# Designing a minibinder against a Novosphingobium AIG2-like protein

The target is the gamma-glutamylcyclotransferase AIG2-like domain-containing protein from Novosphingobium.

Target sequence: MGQPLRFFFYGTLLDGGDNPVAQEVHRLLEPGSPASVRGALHALPDAAGWFPALVAGEGEVFGRVYTARPQFTGADLARLDAYEDFDPVRPATSLYLRREVALTGGGAAQAYLFNQPLPPGSRPIRSGDFRSWLRETGLAPFTGLREA

Starting binder sequence: MKTEEEILYEEMIEAVKDIKDKDEFIKVAKELLKNGGNIVYLMLNFNKFGLSIEERREIREVWEEKQQQ

Predicted structure:
Amino acid sequence: MGQPLRFFFYGTLLDGGDNPVAQEVHRLLEPGSPASVRGALHALPDAAGWFPALVAGEGEVFGRVYTARPQFTGADLARLDAYEDFDPVRPATSLYLRREVALTGGGAAQAYLFNQPLPPGSRPIRSGDFRSWLRETGLAPFTGLREA
Amino acid sequence: MKTEEEILYEEMIEAVKDIKDKDEFIKVAKELLKNGGNIVYLMLNFNKFGLSIEERREIREVWEEKQQQ
């Protein structure tokens, strides 16, 4: 007990992008390291950009694992959950669920798993790597609060 | 060539694309969900309008009722 939360991010919450929500949360996280989980990855379209959905599957999904700093609070967790539309009171209807997942290299972390049927226009990411998929396609990611 | 789900998706995006007012969005979203809409198509608008937890739950309750039928 007493170990800080760890997060596996694989999409728009990765550090180093233009997403303001991600930028703010990373002030409260230690620098990350490469990691992967078992599953399947899809890209979901929106008018404000593409975002990824991690679902059950036999593939491998690549991302990074981050450890929360001591100043990370339950309020920060709640804000992160709200960004992913995870409602711990109503998990069945949440768009994403936060769950502990096993990392393929050992250990575990909290990850946001897509919890609804995939919408039309969803595209499989066979490589399991969202940022590589964006680079290869030239498509823009969802950036959080960027809106016209 | 469009499936019924693709048509629904396009209709929902069109219904909300020009809404600027948060209260109007909540009202329209609830009506869309009552009429067989899919909450996934509205997800990024929740962040766009900065909906509170209570506002999101209000919309989700409509979705939950439809899923129970």

All structures here are computational predictions, and each outcome is calculated from the modelled interface rather than measured.

## 1. M43L+F46R+R60K

What do these replacements in helices 3 and 4 do to the starting design?

They are expected to help, and all are carried forward. The starting binder cannot be placed reliably, but this one can. Its Leu43 rests against target Leu95, while its Arg46 hydrogen-bonds to the backbone of target Tyr83 and lies against Asp85. Binder Lys60 forms a salt bridge with target Asp85 and a hydrogen bond to the Thr93 backbone. Positive side chains plausibly suit this acidic stretch, though the credit cannot be divided.

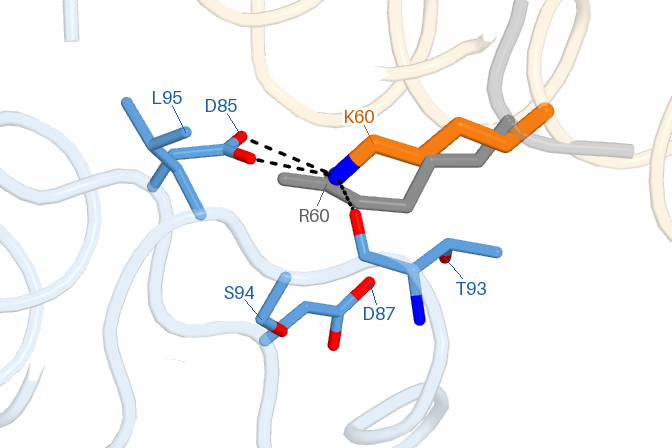
R60K, with the old side chain gray, the new one orange, and target residues including Asp85 and Thr93 blue. Each close-up shows one of several predicted models, with close polar atoms joined by dashes; the text follows the consensus of the predictions, so the two can differ.

## 2. V40S

Does a small polar residue at this helix 3 position make a difference?

The modelled interaction is essentially unchanged, so valine stays. Binder Val40 sits against target Gln116, whereas serine only grazes it and its neighbours. The valine contact seems to contribute little in this pose.

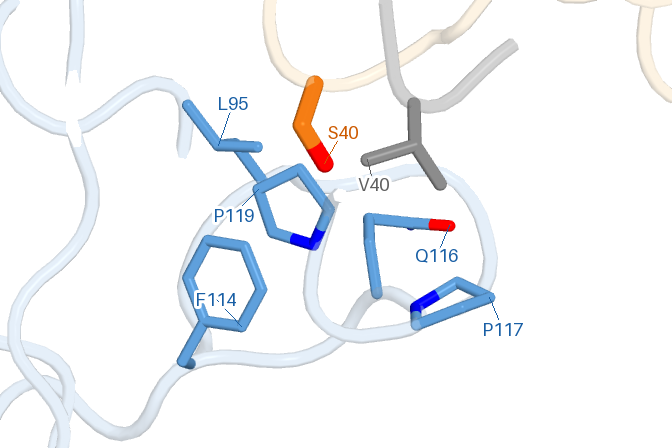
V40S beside target Leu95, Phe114, Gln116 and Pro117.

## 3. R56N+R57N+E64F

What follows when three charged residues on helix 4 become neutral?

The change is predicted to destabilize the complex and is dropped. Binder Arg56 has a salt bridge to target Asp85 and a hydrogen bond to the Ala82 backbone; asparagine offers only a hydrogen bond to Asp85. The salt bridges from binder Arg57 to target Asp87 and from binder Glu64 to target Arg90 also vanish, and the binder shifts. Lost charge pairing probably outweighs the new contacts.

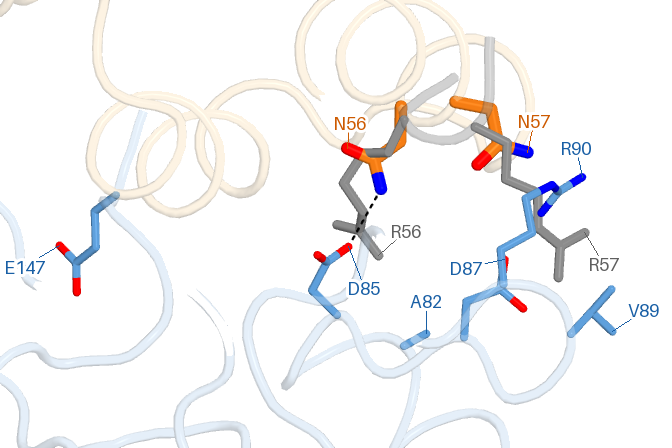
R56N and R57N near target Ala82, Asp85, Asp87 and Arg90.

## 4. I53K

How does lysine fare in place of this helix 4 isoleucine?

The modelled interaction gets stronger, making this the best design so far. Binder Ile53 merely leans on target Asp87, while lysine forms a salt bridge with it and binder Arg57 loses its own. The binder also moves, bringing its Tyr9 to target Pro45 and its Val40 to target Leu95. The gain may owe as much to that repositioning as to the charge.

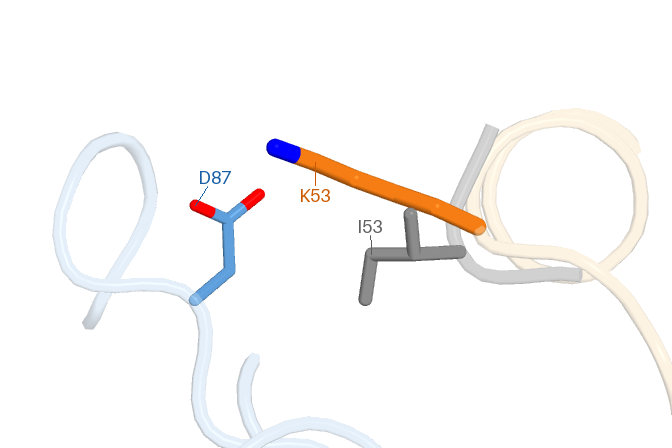
I53K next to target Asp87.

## 5. L44P+K60R+E64F

What happens with a proline in helix 3 and two replacements in helix 4?

The combination is expected to hurt badly, leaving no dependable binding arrangement, and is discarded. In the best design so far, binder Leu44 nestles against the target's own Leu44, Phe51 and Leu95. Proline could distort the helix there, but K60R also alters a residue that engages target Asp85 and Thr93, so the cause is uncertain.

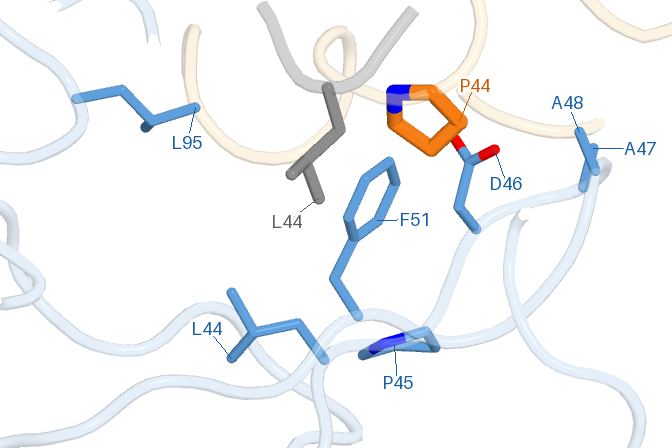
L44P laid onto the earlier design's pose, near target Leu44, Phe51 and Leu95.

## 6. E5K+L43K+L44I

How does the binder respond to two new lysines and an isoleucine?

The modelled interaction gets much weaker, with no reliable placement, and the design is set aside. Beforehand, binder Glu5 touches target Pro120, and binder Leu43 and Leu44 lie by target Leu95. A charge or a differently branched side chain may fit that nonpolar patch poorly.

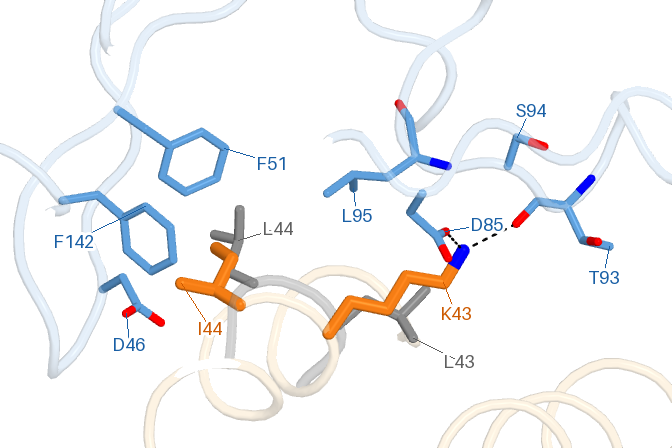
L43K and L44I with target Phe51, Asp85 and Leu95.

## 7. L43A+N47D+K48E

What if helix 3 loses a leucine and becomes more acidic?

This is predicted to destabilize the complex severely and is not kept; the model no longer settles on a binding position. Binder Asn47 normally hydrogen-bonds to the backbone of target Tyr83 and contacts Phe142. Aspartate lacks its amide donor, and the added negative charge may be repelled by target Glu84 and Asp85.

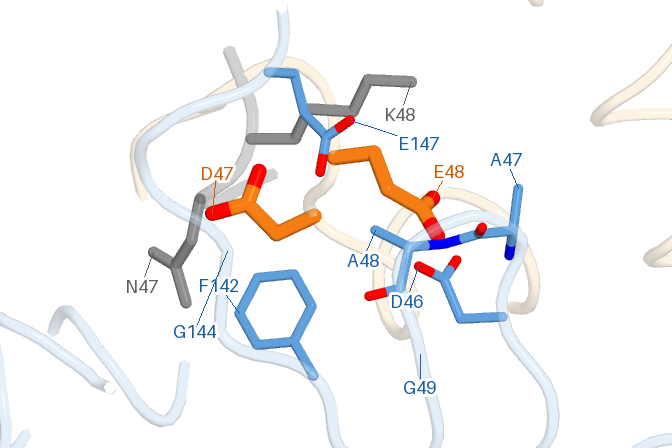
N47D and K48E laid onto the earlier design's pose, near target Asp46, Phe142 and Glu147.

## 8. E5D+V40S+K53I

What comes of two smaller side chains and a return to isoleucine at position 53?

Together they are expected to hurt, so design 4 stands. Binder Asp5 hardly reaches target Pro120. Binder Ser40 gains a hydrogen bond to the target Pro117 backbone but gives up valine's contacts with Leu95, Phe114 and Gln116. The salt bridge to target Asp87 passes back to binder Arg57. Looser packing is a plausible cause.

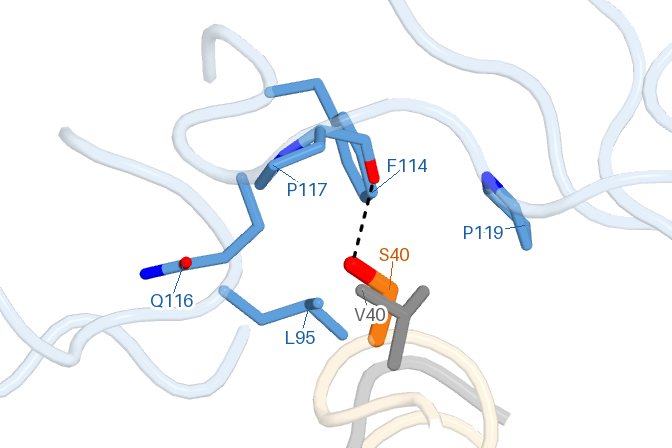
V40S among target Leu95, Phe114, Pro117 and Pro119.

## 9. E4K+L44M+K53I

How does K53I fare alongside a lysine in helix 1 and a methionine in helix 3?

This set is predicted to stabilize the complex and becomes the best design so far. Binder Met44 keeps leucine's contact with target Phe51 and trades target Leu44 and Leu95 for Asp46. Binder Ile53 now rests on target Ala82, binder Arg56 bonds to the Ala82 backbone, and binder Arg57 pairs with target Asp87 again. Binder Lys4 makes no lasting contact. Flexible methionine may let the helices settle differently, but its effect is not isolated.

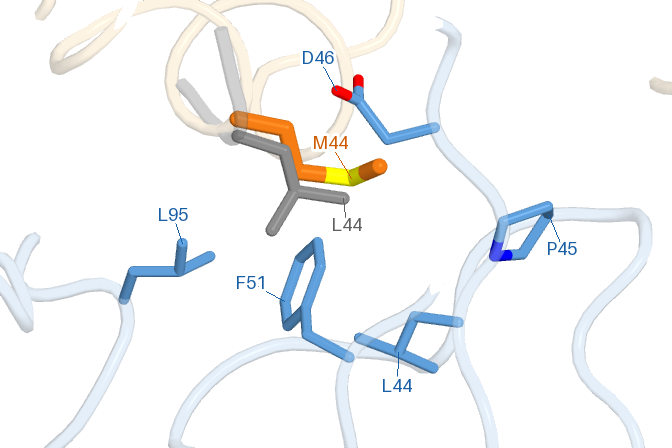
L44M beside target Asp46, Phe51 and Leu95.

## 10. R46F

What does restoring the original phenylalanine at position 46 do?

The modelled interaction gets weaker, and arginine stays. Binder Arg46 hydrogen-bonds to the target Tyr83 backbone and lies along Glu84 and Asp85, whereas phenylalanine only brushes Asp85. This single replacement suggests that the acidic site prefers a positive hydrogen-bond donor to an aromatic ring.

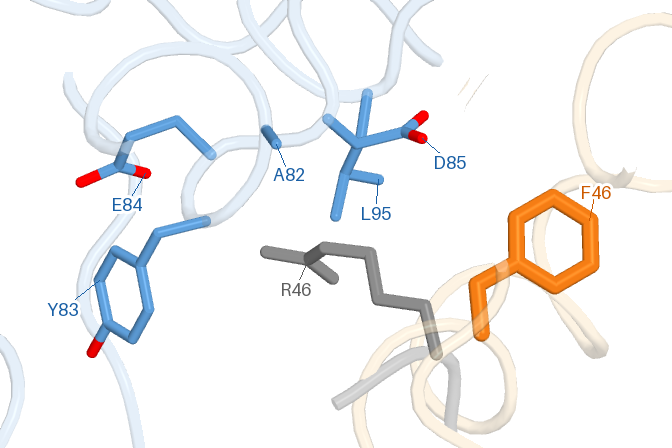
R46F facing target Tyr83, Glu84 and Asp85.

## 11. N47Y+R56I+W63N

What is the effect of adding an aromatic ring to helix 3 while removing a charge and a ring from helix 4?

It is expected to hurt greatly; no convincing complex emerges, and the design is dropped. Binder Asn47 and Arg56 supply hydrogen bonds to the target backbone at Tyr83 and Ala82, and binder Trp63 covers target Thr93. Isoleucine cannot reproduce arginine's polar contacts, and tyrosine may be too bulky for the asparagine site.

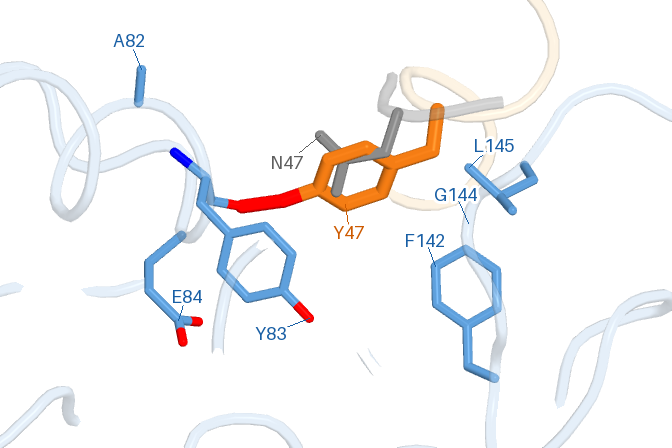
N47Y near target Tyr83, Phe142 and Leu145.

## 12. I39L+L42I

Does exchanging leucine and isoleucine within helix 3 matter?

The pair is predicted to stabilize the complex, and both replacements are carried forward. Neither original residue contacts the target consistently. Afterwards, binder Leu39 just skims target Thr93 and Gln116, and binder Ile42 still has no stable contact. The contacts do not explain this gain.

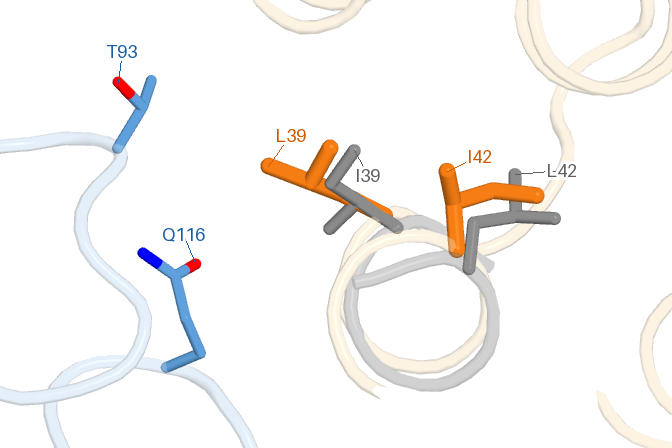
I39L and L42I with target Thr93 and Gln116.

## 13. L43R+K48Q+F49V

How does an arginine at position 43 fare with two replacements further along helix 3?

The modelled interaction gets far weaker, so none is kept. Binder Arg43 retains the contact with target Leu95 and adds a salt bridge to Glu84, a bond to the Tyr83 backbone and a contact with Phe51. However, binder Asn47 loses its bond to Tyr83, binder Met44 leaves Phe51, and binder Val40 leaves target Gln116. Arginine may be displacing its neighbours, although the other replacements could contribute.

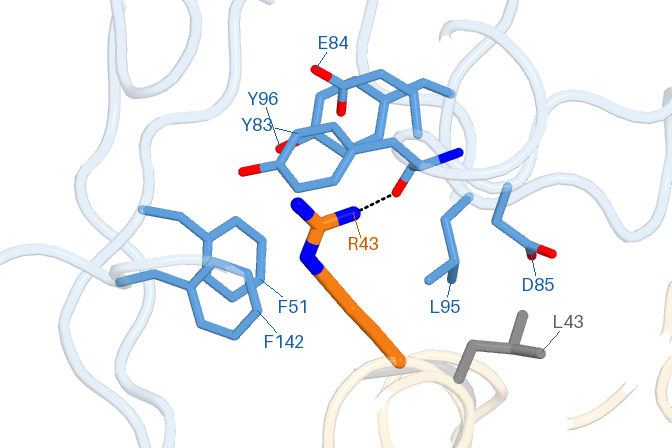
L43R among target Phe51, Tyr83, Glu84 and Leu95.

## 14. E64R

What does reversing this helix 4 charge do?

It is predicted to make little difference, and glutamate stays. Binder Glu64 touches target Thr93, while arginine finds no regular partner, suggesting that this contact is dispensable.

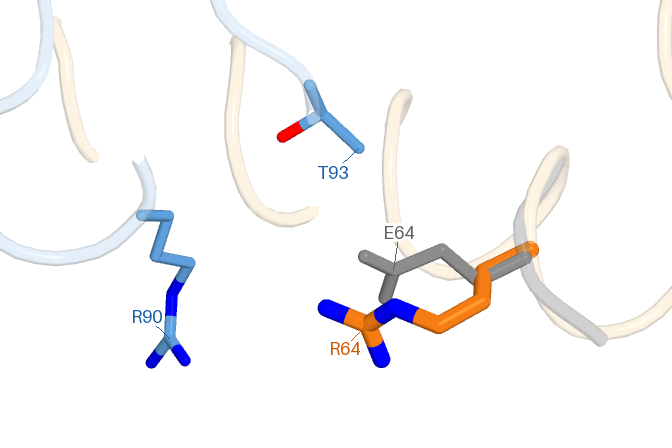
E64R near target Arg90 and Thr93.

## 15. L43V+M44E+I53L

What happens when glutamate replaces methionine alongside two conservative replacements?

The design is expected to hurt the interaction severely, cannot be docked with confidence, and is discarded. Binder Met44 lies against target Asp46 and Phe51, where glutamate would likely meet repulsion and a nonpolar ring. The other replacements may disturb contacts with target Leu95 and Ala82.

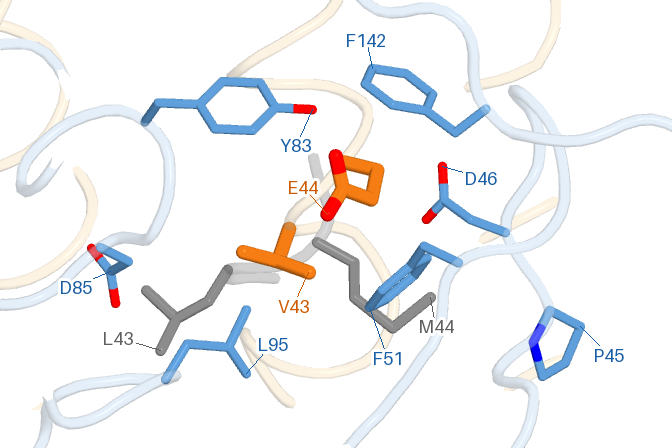
M44E and L43V near target Asp46, Phe51 and Leu95.

## 16. N47E+K60I

What follows from adding an acid and removing a lysine?

The complex is predicted to be strongly destabilized, with no trustworthy placement, and both replacements are dropped. Isoleucine cannot make binder Lys60's polar links to target Asp85 and Thr93, and glutamate lacks the amide with which binder Asn47 can bond to target Tyr83. As in design 7, a more negative binder face seems a poor match.

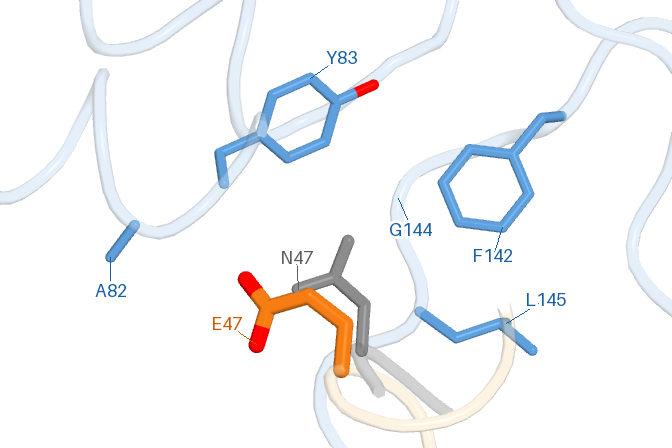
N47E beside target Tyr83 and Phe142.

## 17. V40I+I53V+R57M

How do these three nonpolar replacements fare?

The modelled interaction becomes much weaker, with no well-defined complex, so the best design so far is unchanged. Binder Val40 fits among target Leu95, Phe114, Gln116 and Pro119, where isoleucine may be crowded. Binder Val53 offers less reach toward target Ala82, and binder Met57 cannot form arginine's salt bridge with target Asp87. Any of these could contribute.

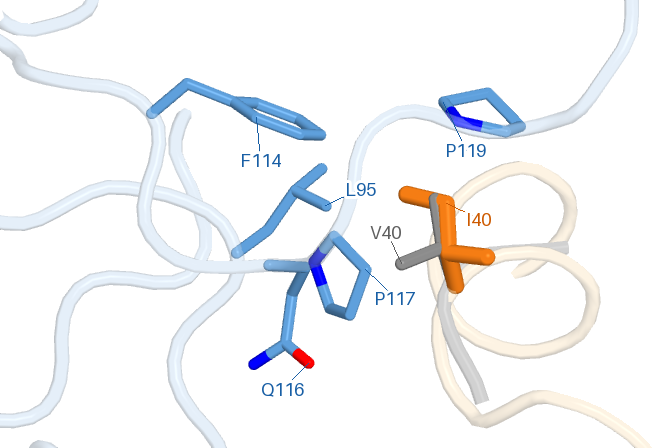
V40I among target Leu95, Phe114, Gln116 and Pro119.

## What this target wants from a binder

The overall best is design 12, whose modelled interaction is far stronger than the starting binder's and whose interface is confidently predicted. It carries E4K+I39L+L42I+M43L+L44M+F46R+R60K.

Final sequence: MKTKEEILYEEMIEAVKDIKDKDEFIKVAKELLKNGGNLVYILMNRNKFGLSIEERREIKEVWEEKQQQ

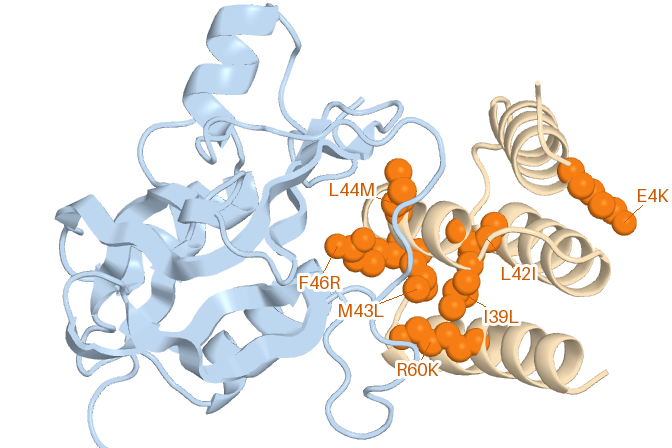
The whole final complex, with the target pale blue, the binder pale orange, and side chains that differ from the start as orange spheres.

The predictions favor an interface carried by binder helices 3 and 4. On helix 3, nonpolar Val40, Leu43 and Met44 cover the target patch formed by Phe51, Leu95, Phe114 and Pro119. Binder Arg46 and Asn47 provide hydrogen bonds to the target Tyr83 backbone, with Arg46 directly supported by a single replacement.

On helix 4, they favor long, positive side chains: binder Arg56 and Lys60 for target Asp85, and binder Arg57 for target Asp87. Binder position 53 accepts isoleucine or lysine depending on the accompanying residues, and position 64 tolerates either charge.

The predictions disfavor acids at binder positions 44 and 47, proline at 44, positive charges at 43, and stripping the basic residues from helix 4. Those warnings come from combined replacements, so each individual one remains an inference.